User: The target is a DUF4351 domain-containing protein from Gammaproteobacteria.

Target sequence: MKTMLYERMQNWYRTAEANGKAKGEEIGEAKILVHMLEKKFGVLPASLRATIDHLDSEALLKCSEQLLTAKTVQDVFKAS

Starting binder: SSEAEEIAREERELRELRRLLHEILADIAEELGSGELDEREGKRAFFLLMRALERRYPRLRAKFPRIVEEVFAELKAEAEAEEAQ

Expert: Nothing here is measured in a lab: structures and outcomes alike are computer predictions.

User: Binder E31 touches target H35 and K39, and binder R44 touches target I32 and salt-bridges to E29. What does E31->D/R44->V do?

Expert: It is predicted to stabilize the complex and becomes the current lead. D31 keeps a salt bridge to target K39, V44 packs against target E26, E29 and I32, and binder R40 gains a hydrogen bond to the target's I27 backbone. Compact valine may let the surfaces settle together, though either replacement could be responsible.

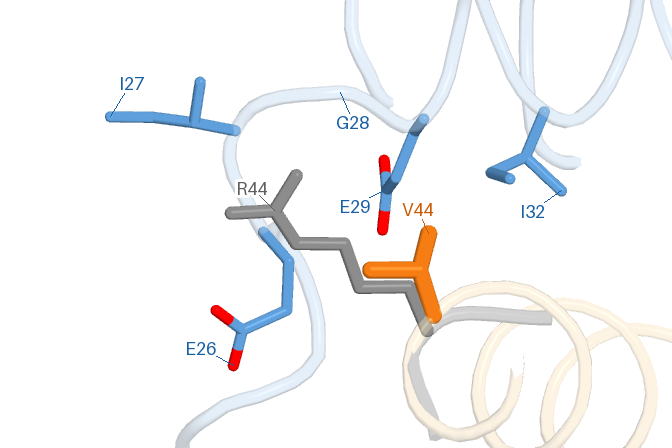
R44->V near target E26, E29 and I32, with the old side chain gray, the new one orange and target residues blue. Dashes in these pictures mark polar contacts in a single prediction; only those that persist from model to model count as bonds in the text.

User: What about F64->E/K76->S? F64 grazes target Y13, while K76 contacts target Y6 and E7 and hydrogen-bonds to Q10.

Expert: This variant is expected to be a stronger binder, so both replacements carry forward. E64 hydrogen-bonds to target Y13, despite lying near the like-charged E17, and S76 only brushes target T3 and Y6. A polar partner for the tyrosine hydroxyl may outweigh the lysine's lost contacts.

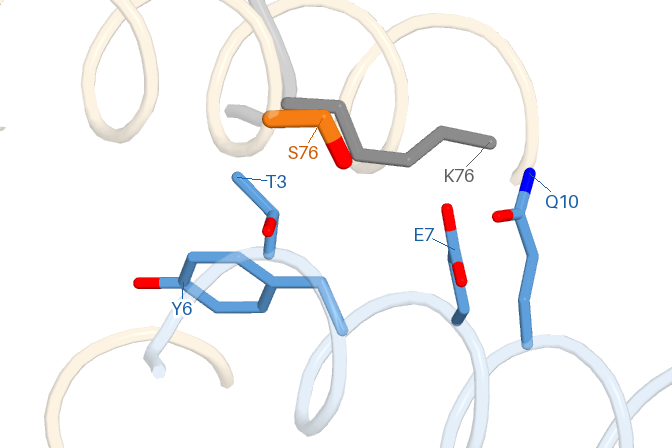
K76->S with target T3, Y6, E7 and Q10.

User: R40 hydrogen-bonds to the target's I27 backbone, and E83 rests on target M1. How does R40->Y/E83->S fare?

Expert: It is a much poorer predicted binder and is dropped. Y40 hydrogen-bonds to target E25 instead, and S83 has no lasting contact. Arginine's long, flexible reach may suit this acidic target loop better than a rigid ring.

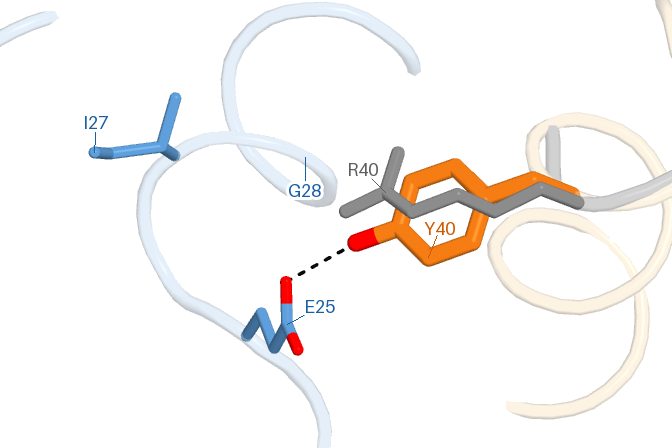
R40->Y with target E25, I27 and G28.

User: And E64->W/F72->L? E64 hydrogen-bonds to target Y13, and F72 lies against target Y6, M9 and Q10.

Expert: The pair is predicted to destabilize the complex severely, so the current lead stays. W64 packs against target Y13 without the hydrogen bond. L72 keeps the same neighbors but probably fills the space less well, and binder L32 loses target M9.

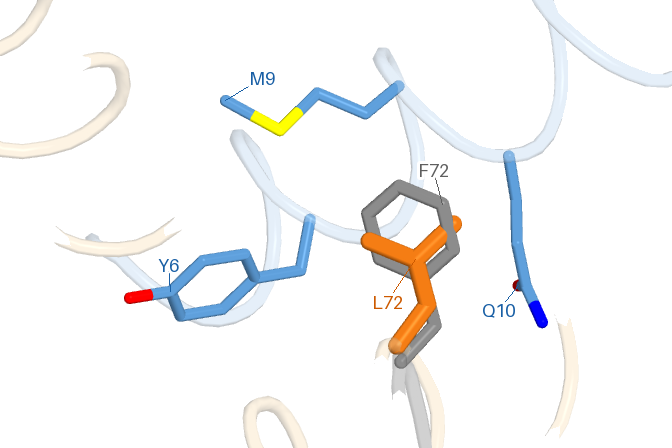
F72->L with target Y6, M9 and Q10.

User: R9 has no stable contact with the target, and R56 leans on target E65. What comes of R9->E/R56->K?

Expert: Predicted binding is essentially unchanged, and neither is kept. E9 also stays clear of the target, while K56 touches target E65 and L68. Either long, positive side chain seems adequate there.

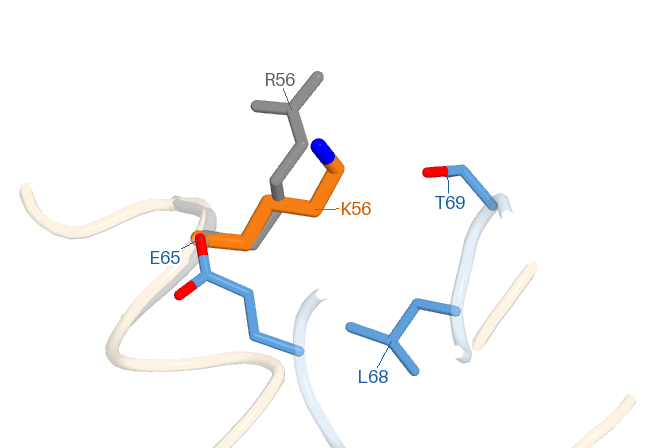
R56->K with target E65, L68 and T69.

User: Consider F47->Y/E69->S. F47 packs against target W12 and A16, while E69 hydrogen-bonds to target Q10 and salt-bridges to R14.

Expert: This is expected to bind about as well as the current lead, which stays. Y47 retains the ring contacts, reaches target K23 and hydrogen-bonds to the target's W12 backbone. S69 merely skims target Q10. Gains and losses may cancel, or neither may matter much.

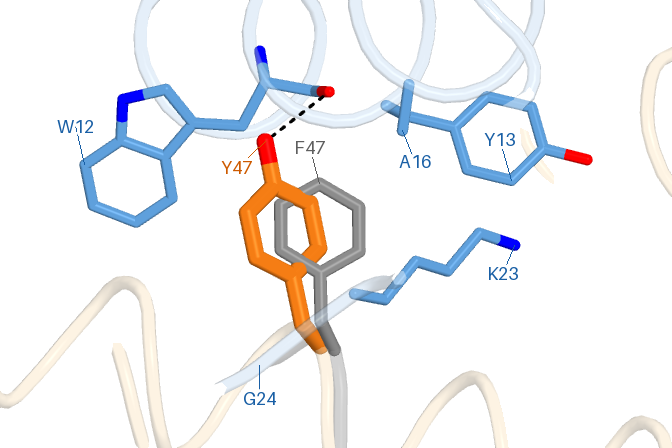
F47->Y with target W12, Y13, A16 and K23.

User: I24 only brushes target L68, as R61 does target K21. What happens with I24->M/R61->N?

Expert: The result is a poorer predicted binder and is set aside. M24 now packs against target L68, and N61 makes no persistent contact. Binder A52 loses target L68, so methionine may displace existing packing. Binder E64 also loses its hydrogen bond to target Y13.

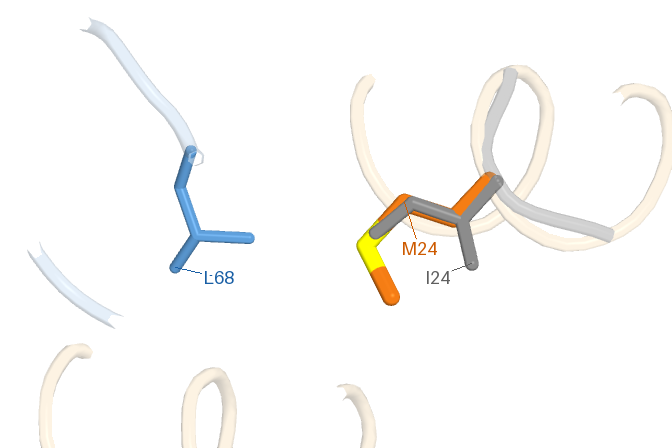
I24->M with target L68.

User: What of L49->M/L75->I, where L49 touches target M36 and L75 touches target Y6?

Expert: Together they are predicted to stabilize the complex, giving a new current lead. M49 spans target M36 and L68, plausibly because its unbranched chain reaches farther across this hydrophobic patch. I75 stays on target Y6, which binder A79 now contacts too.

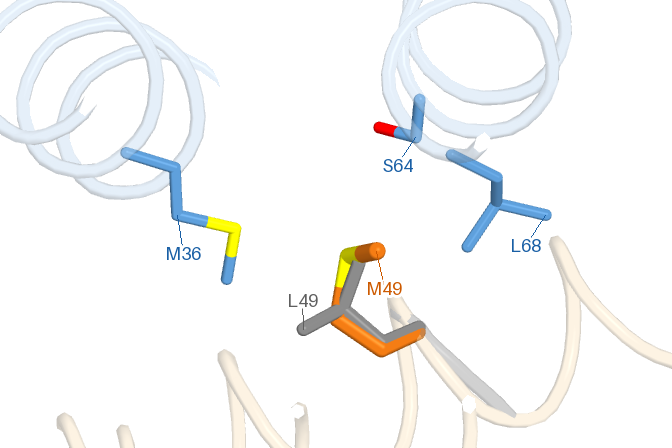
L49->M with target M36, S64 and L68.

User: A29 sits against target L5 and Y6, and P65 lightly touches target Y13 and E17. How does A29->K/P65->M compare?

Expert: No real change in binding is predicted, and the variant is not retained. K29 keeps those contacts and adds target K2, where like charges may offset the extra packing. M65 remains as peripheral as the proline.

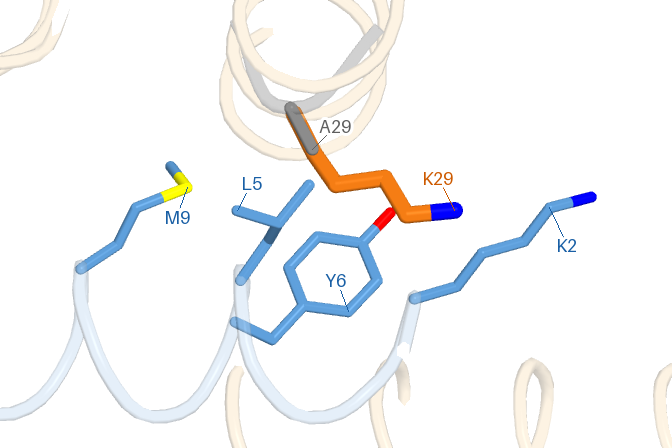
A29->K with target K2, L5, Y6 and M9.

User: With K43 against target W12 and E80 against target T3, what does K43->A/E80->Q do?

Expert: A weaker binder is expected, so the current lead stands. Both new residues keep the same partners, and the contacts offer no clear explanation. Alanine may simply cover less of the tryptophan ring than lysine's long stem does.

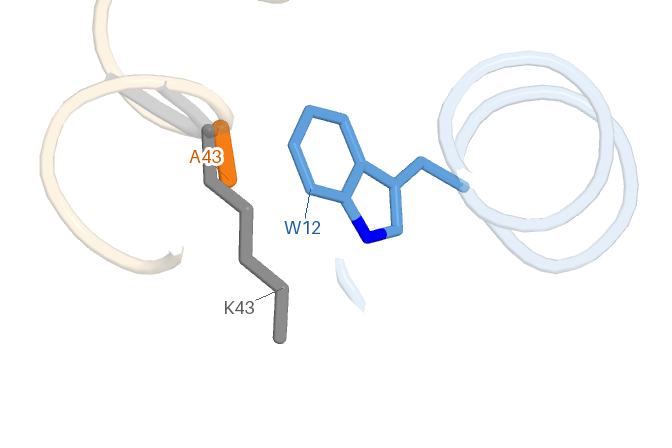
K43->A with target W12.

User: How about L25->I/E41->Q? L25 contacts target Y6, and E41 forms a salt bridge with target K31.

Expert: The complex is predicted to be about as stable as before, and neither replacement carries forward. I25 touches target Y6 and M9, while Q41 trades the salt bridge for contact with target I32. That bridge appears dispensable, at least in this pairing.

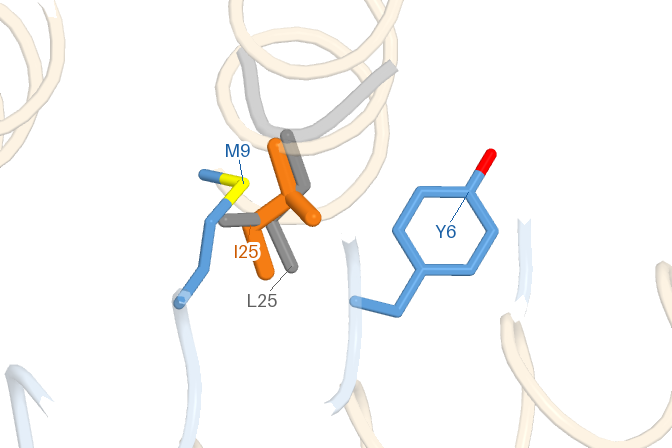
L25->I with target Y6 and M9.

User: I28 packs against target M9, and P65 skims target Y13 and E17. What follows from I28->V/P65->D?

Expert: It is neither a better nor a poorer predicted binder, leaving the current lead in place. The smaller V28 still reaches target M9. D65 hydrogen-bonds to target Y13 but sits near the negative E17, effects that may balance.

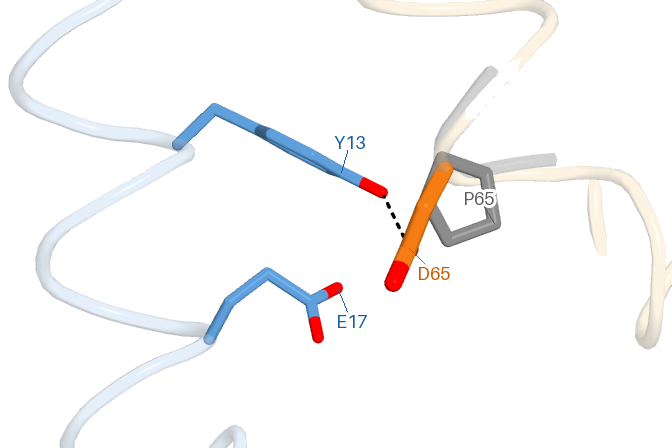
P65->D with target Y13 and E17.

User: Take E69->W/F72->Y. E69 bonds with target Q10 and R14, and F72 contacts target Y6, M9 and Q10.

Expert: This is predicted to destabilize the complex and is discarded. W69 gives up its polar links to lie against target Y13. Y72 hydrogen-bonds to the target backbone at Y6 and Q10 but no longer packs against Y6 or M9. Since the variant with serine at 69 holds up, added bulk or lost hydrophobic packing seems the likelier cause.

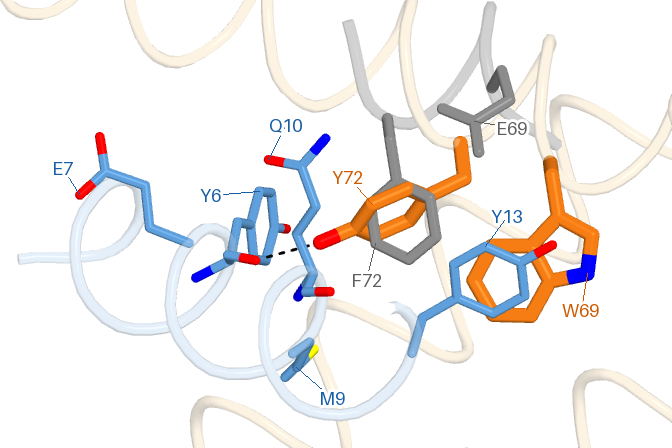
E69->W/F72->Y with target Y6, M9, Q10 and Y13, the old binder overlaid on the new pose.

User: A45 grazes target I32, and A52 nestles against target S64, E65 and L68. What is the effect of A45->I/A52->L?

Expert: The variant is expected to be a far weaker binder and is not kept. Its position on the target cannot be predicted reliably, so no new contacts can be described. Perhaps one or both larger side chains prevent the binder's second helix from approaching closely.

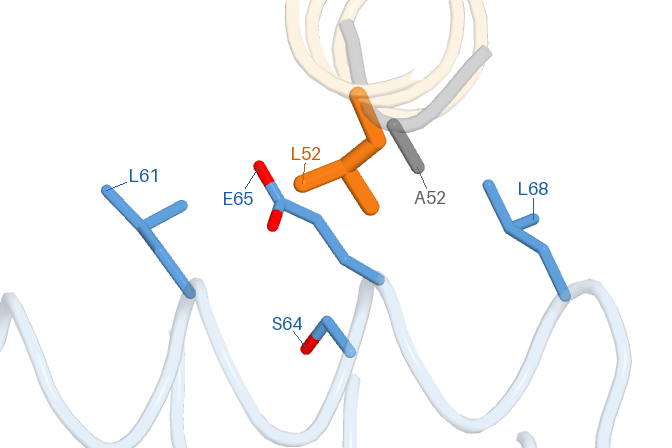
A52->L with target L61, S64, E65 and L68.

User: R51 salt-bridges to target E29, and E64 hydrogen-bonds to target Y13. What about R51->F/E64->Y?

Expert: That gives a much poorer predicted binder, and the current lead remains. F51 packs against target L61, and Y64 hardly meets target Y13. Both polar links vanish, probably without enough packing in return. Every aromatic tried at binder position 64 fares worse than glutamate, though always alongside another replacement.

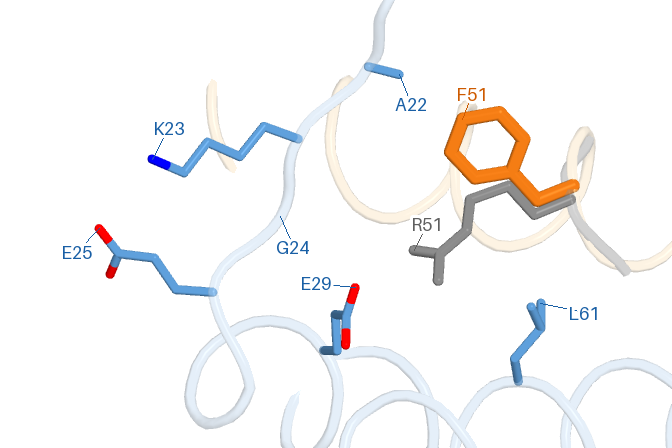
R51->F with target E25, E29 and L61.

User: What does E41->R/M50->I bring? E41 pairs with target K31, and M50 just brushes target Y13.

Expert: It is expected to be a weaker binder and goes no further. R41 contacts target I32, I50 grazes target K21, and binder R40 loses its backbone hydrogen bond. Since the variant with neutral glutamine at 41 is tolerated, a positive charge near target K31 may be the trouble.

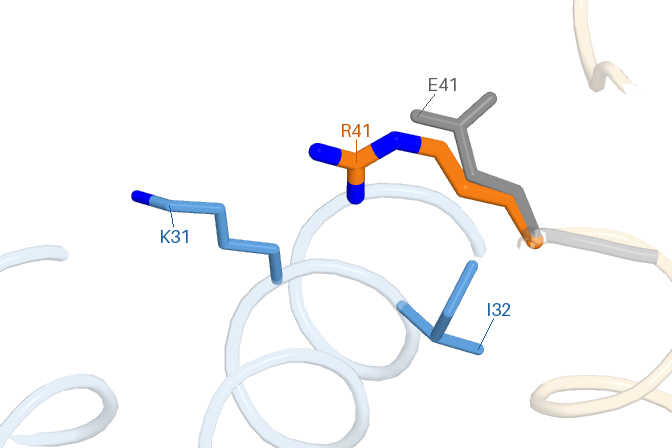
E41->R with target K31 and I32.

User: E39 lies against target W12, and M49 spans target M36 and L68. How does E39->A/M49->L do?

Expert: These replacements are predicted to destabilize the complex, so neither is adopted. A39 only skims target R8 and W12, while L49 reaches target M36 but not L68. This fits the earlier gain with methionine, although reduced cover of the tryptophan could also contribute.

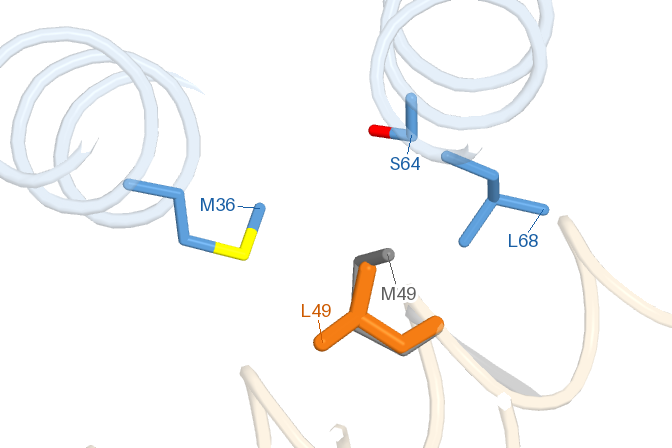
M49->L with target M36, S64 and L68.

User: V44 packs against target E26, E29 and I32, while A81 has no lasting target contact. What happens with V44->R/A81->E?

Expert: A far weaker binder is expected, and the current lead is kept. R44 forms a salt bridge with target E26, and E81 still makes no steady contact. However, binder R40 loses its hydrogen bond to the target's I27 backbone, and binder M49 loses target L68. Arginine at 44 probably crowds this spot, consistent with the earlier gain with valine.

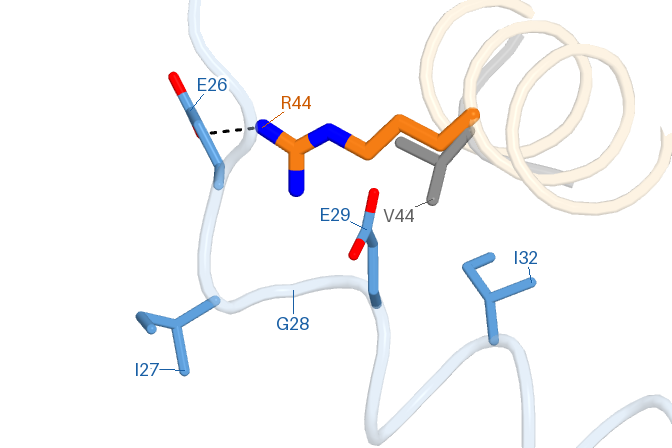
V44->R with target E26, I27, E29 and I32.

User: Which design is best overall, and what does this target want?

Expert: The best carries E31->D/R44->V/L49->M/F64->E/L75->I/K76->S and is a far better predicted binder than the starting design, with a confidently modelled interface.

Final sequence: SSEAEEIAREERELRELRRLLHEILADIAEDLGSGELDEREGKVAFFLMMRALERRYPRLRAKEPRIVEEVFAEISAEAEAEEAQ

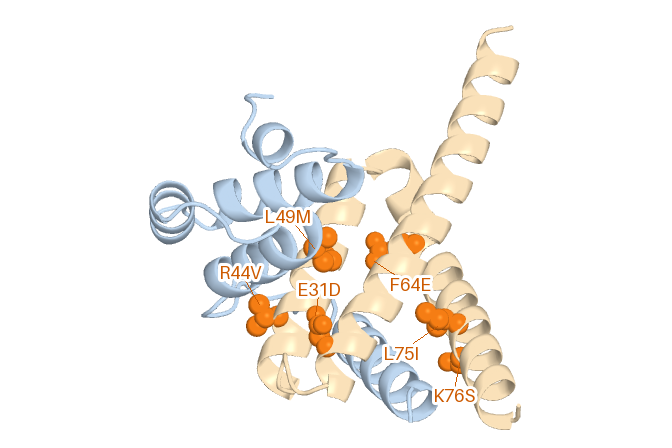
The whole final complex, with the target pale blue, the binder pale orange and the side chains that differ from the start as orange spheres.

Because the replacements come in pairs, each single preference is an inference. Along the target's Y6, M9, W12 and Y13, the predictions favor hydrophobic packing from binder positions 25, 28, 32, 46, 47 and 75, with phenylalanine at 72 and long side chains at 39 and 43 covering the tryptophan. Against target I32, M36 and L68, they favor compact valine at binder 44, methionine at 49 and alanines at 45 and 52.

Among polar contacts, they favor binder R40 reaching the target's I27 backbone, R51 pairing with target E29, D31 with target K39, and E64 with target Y13. Binder positions 9, 56 and 65 appear tolerant. The predictions argue against added bulk at binder 44, 45 and 52, a positive charge at 41, and aromatic rings in place of the charged residues at 40, 51, 64 and 69.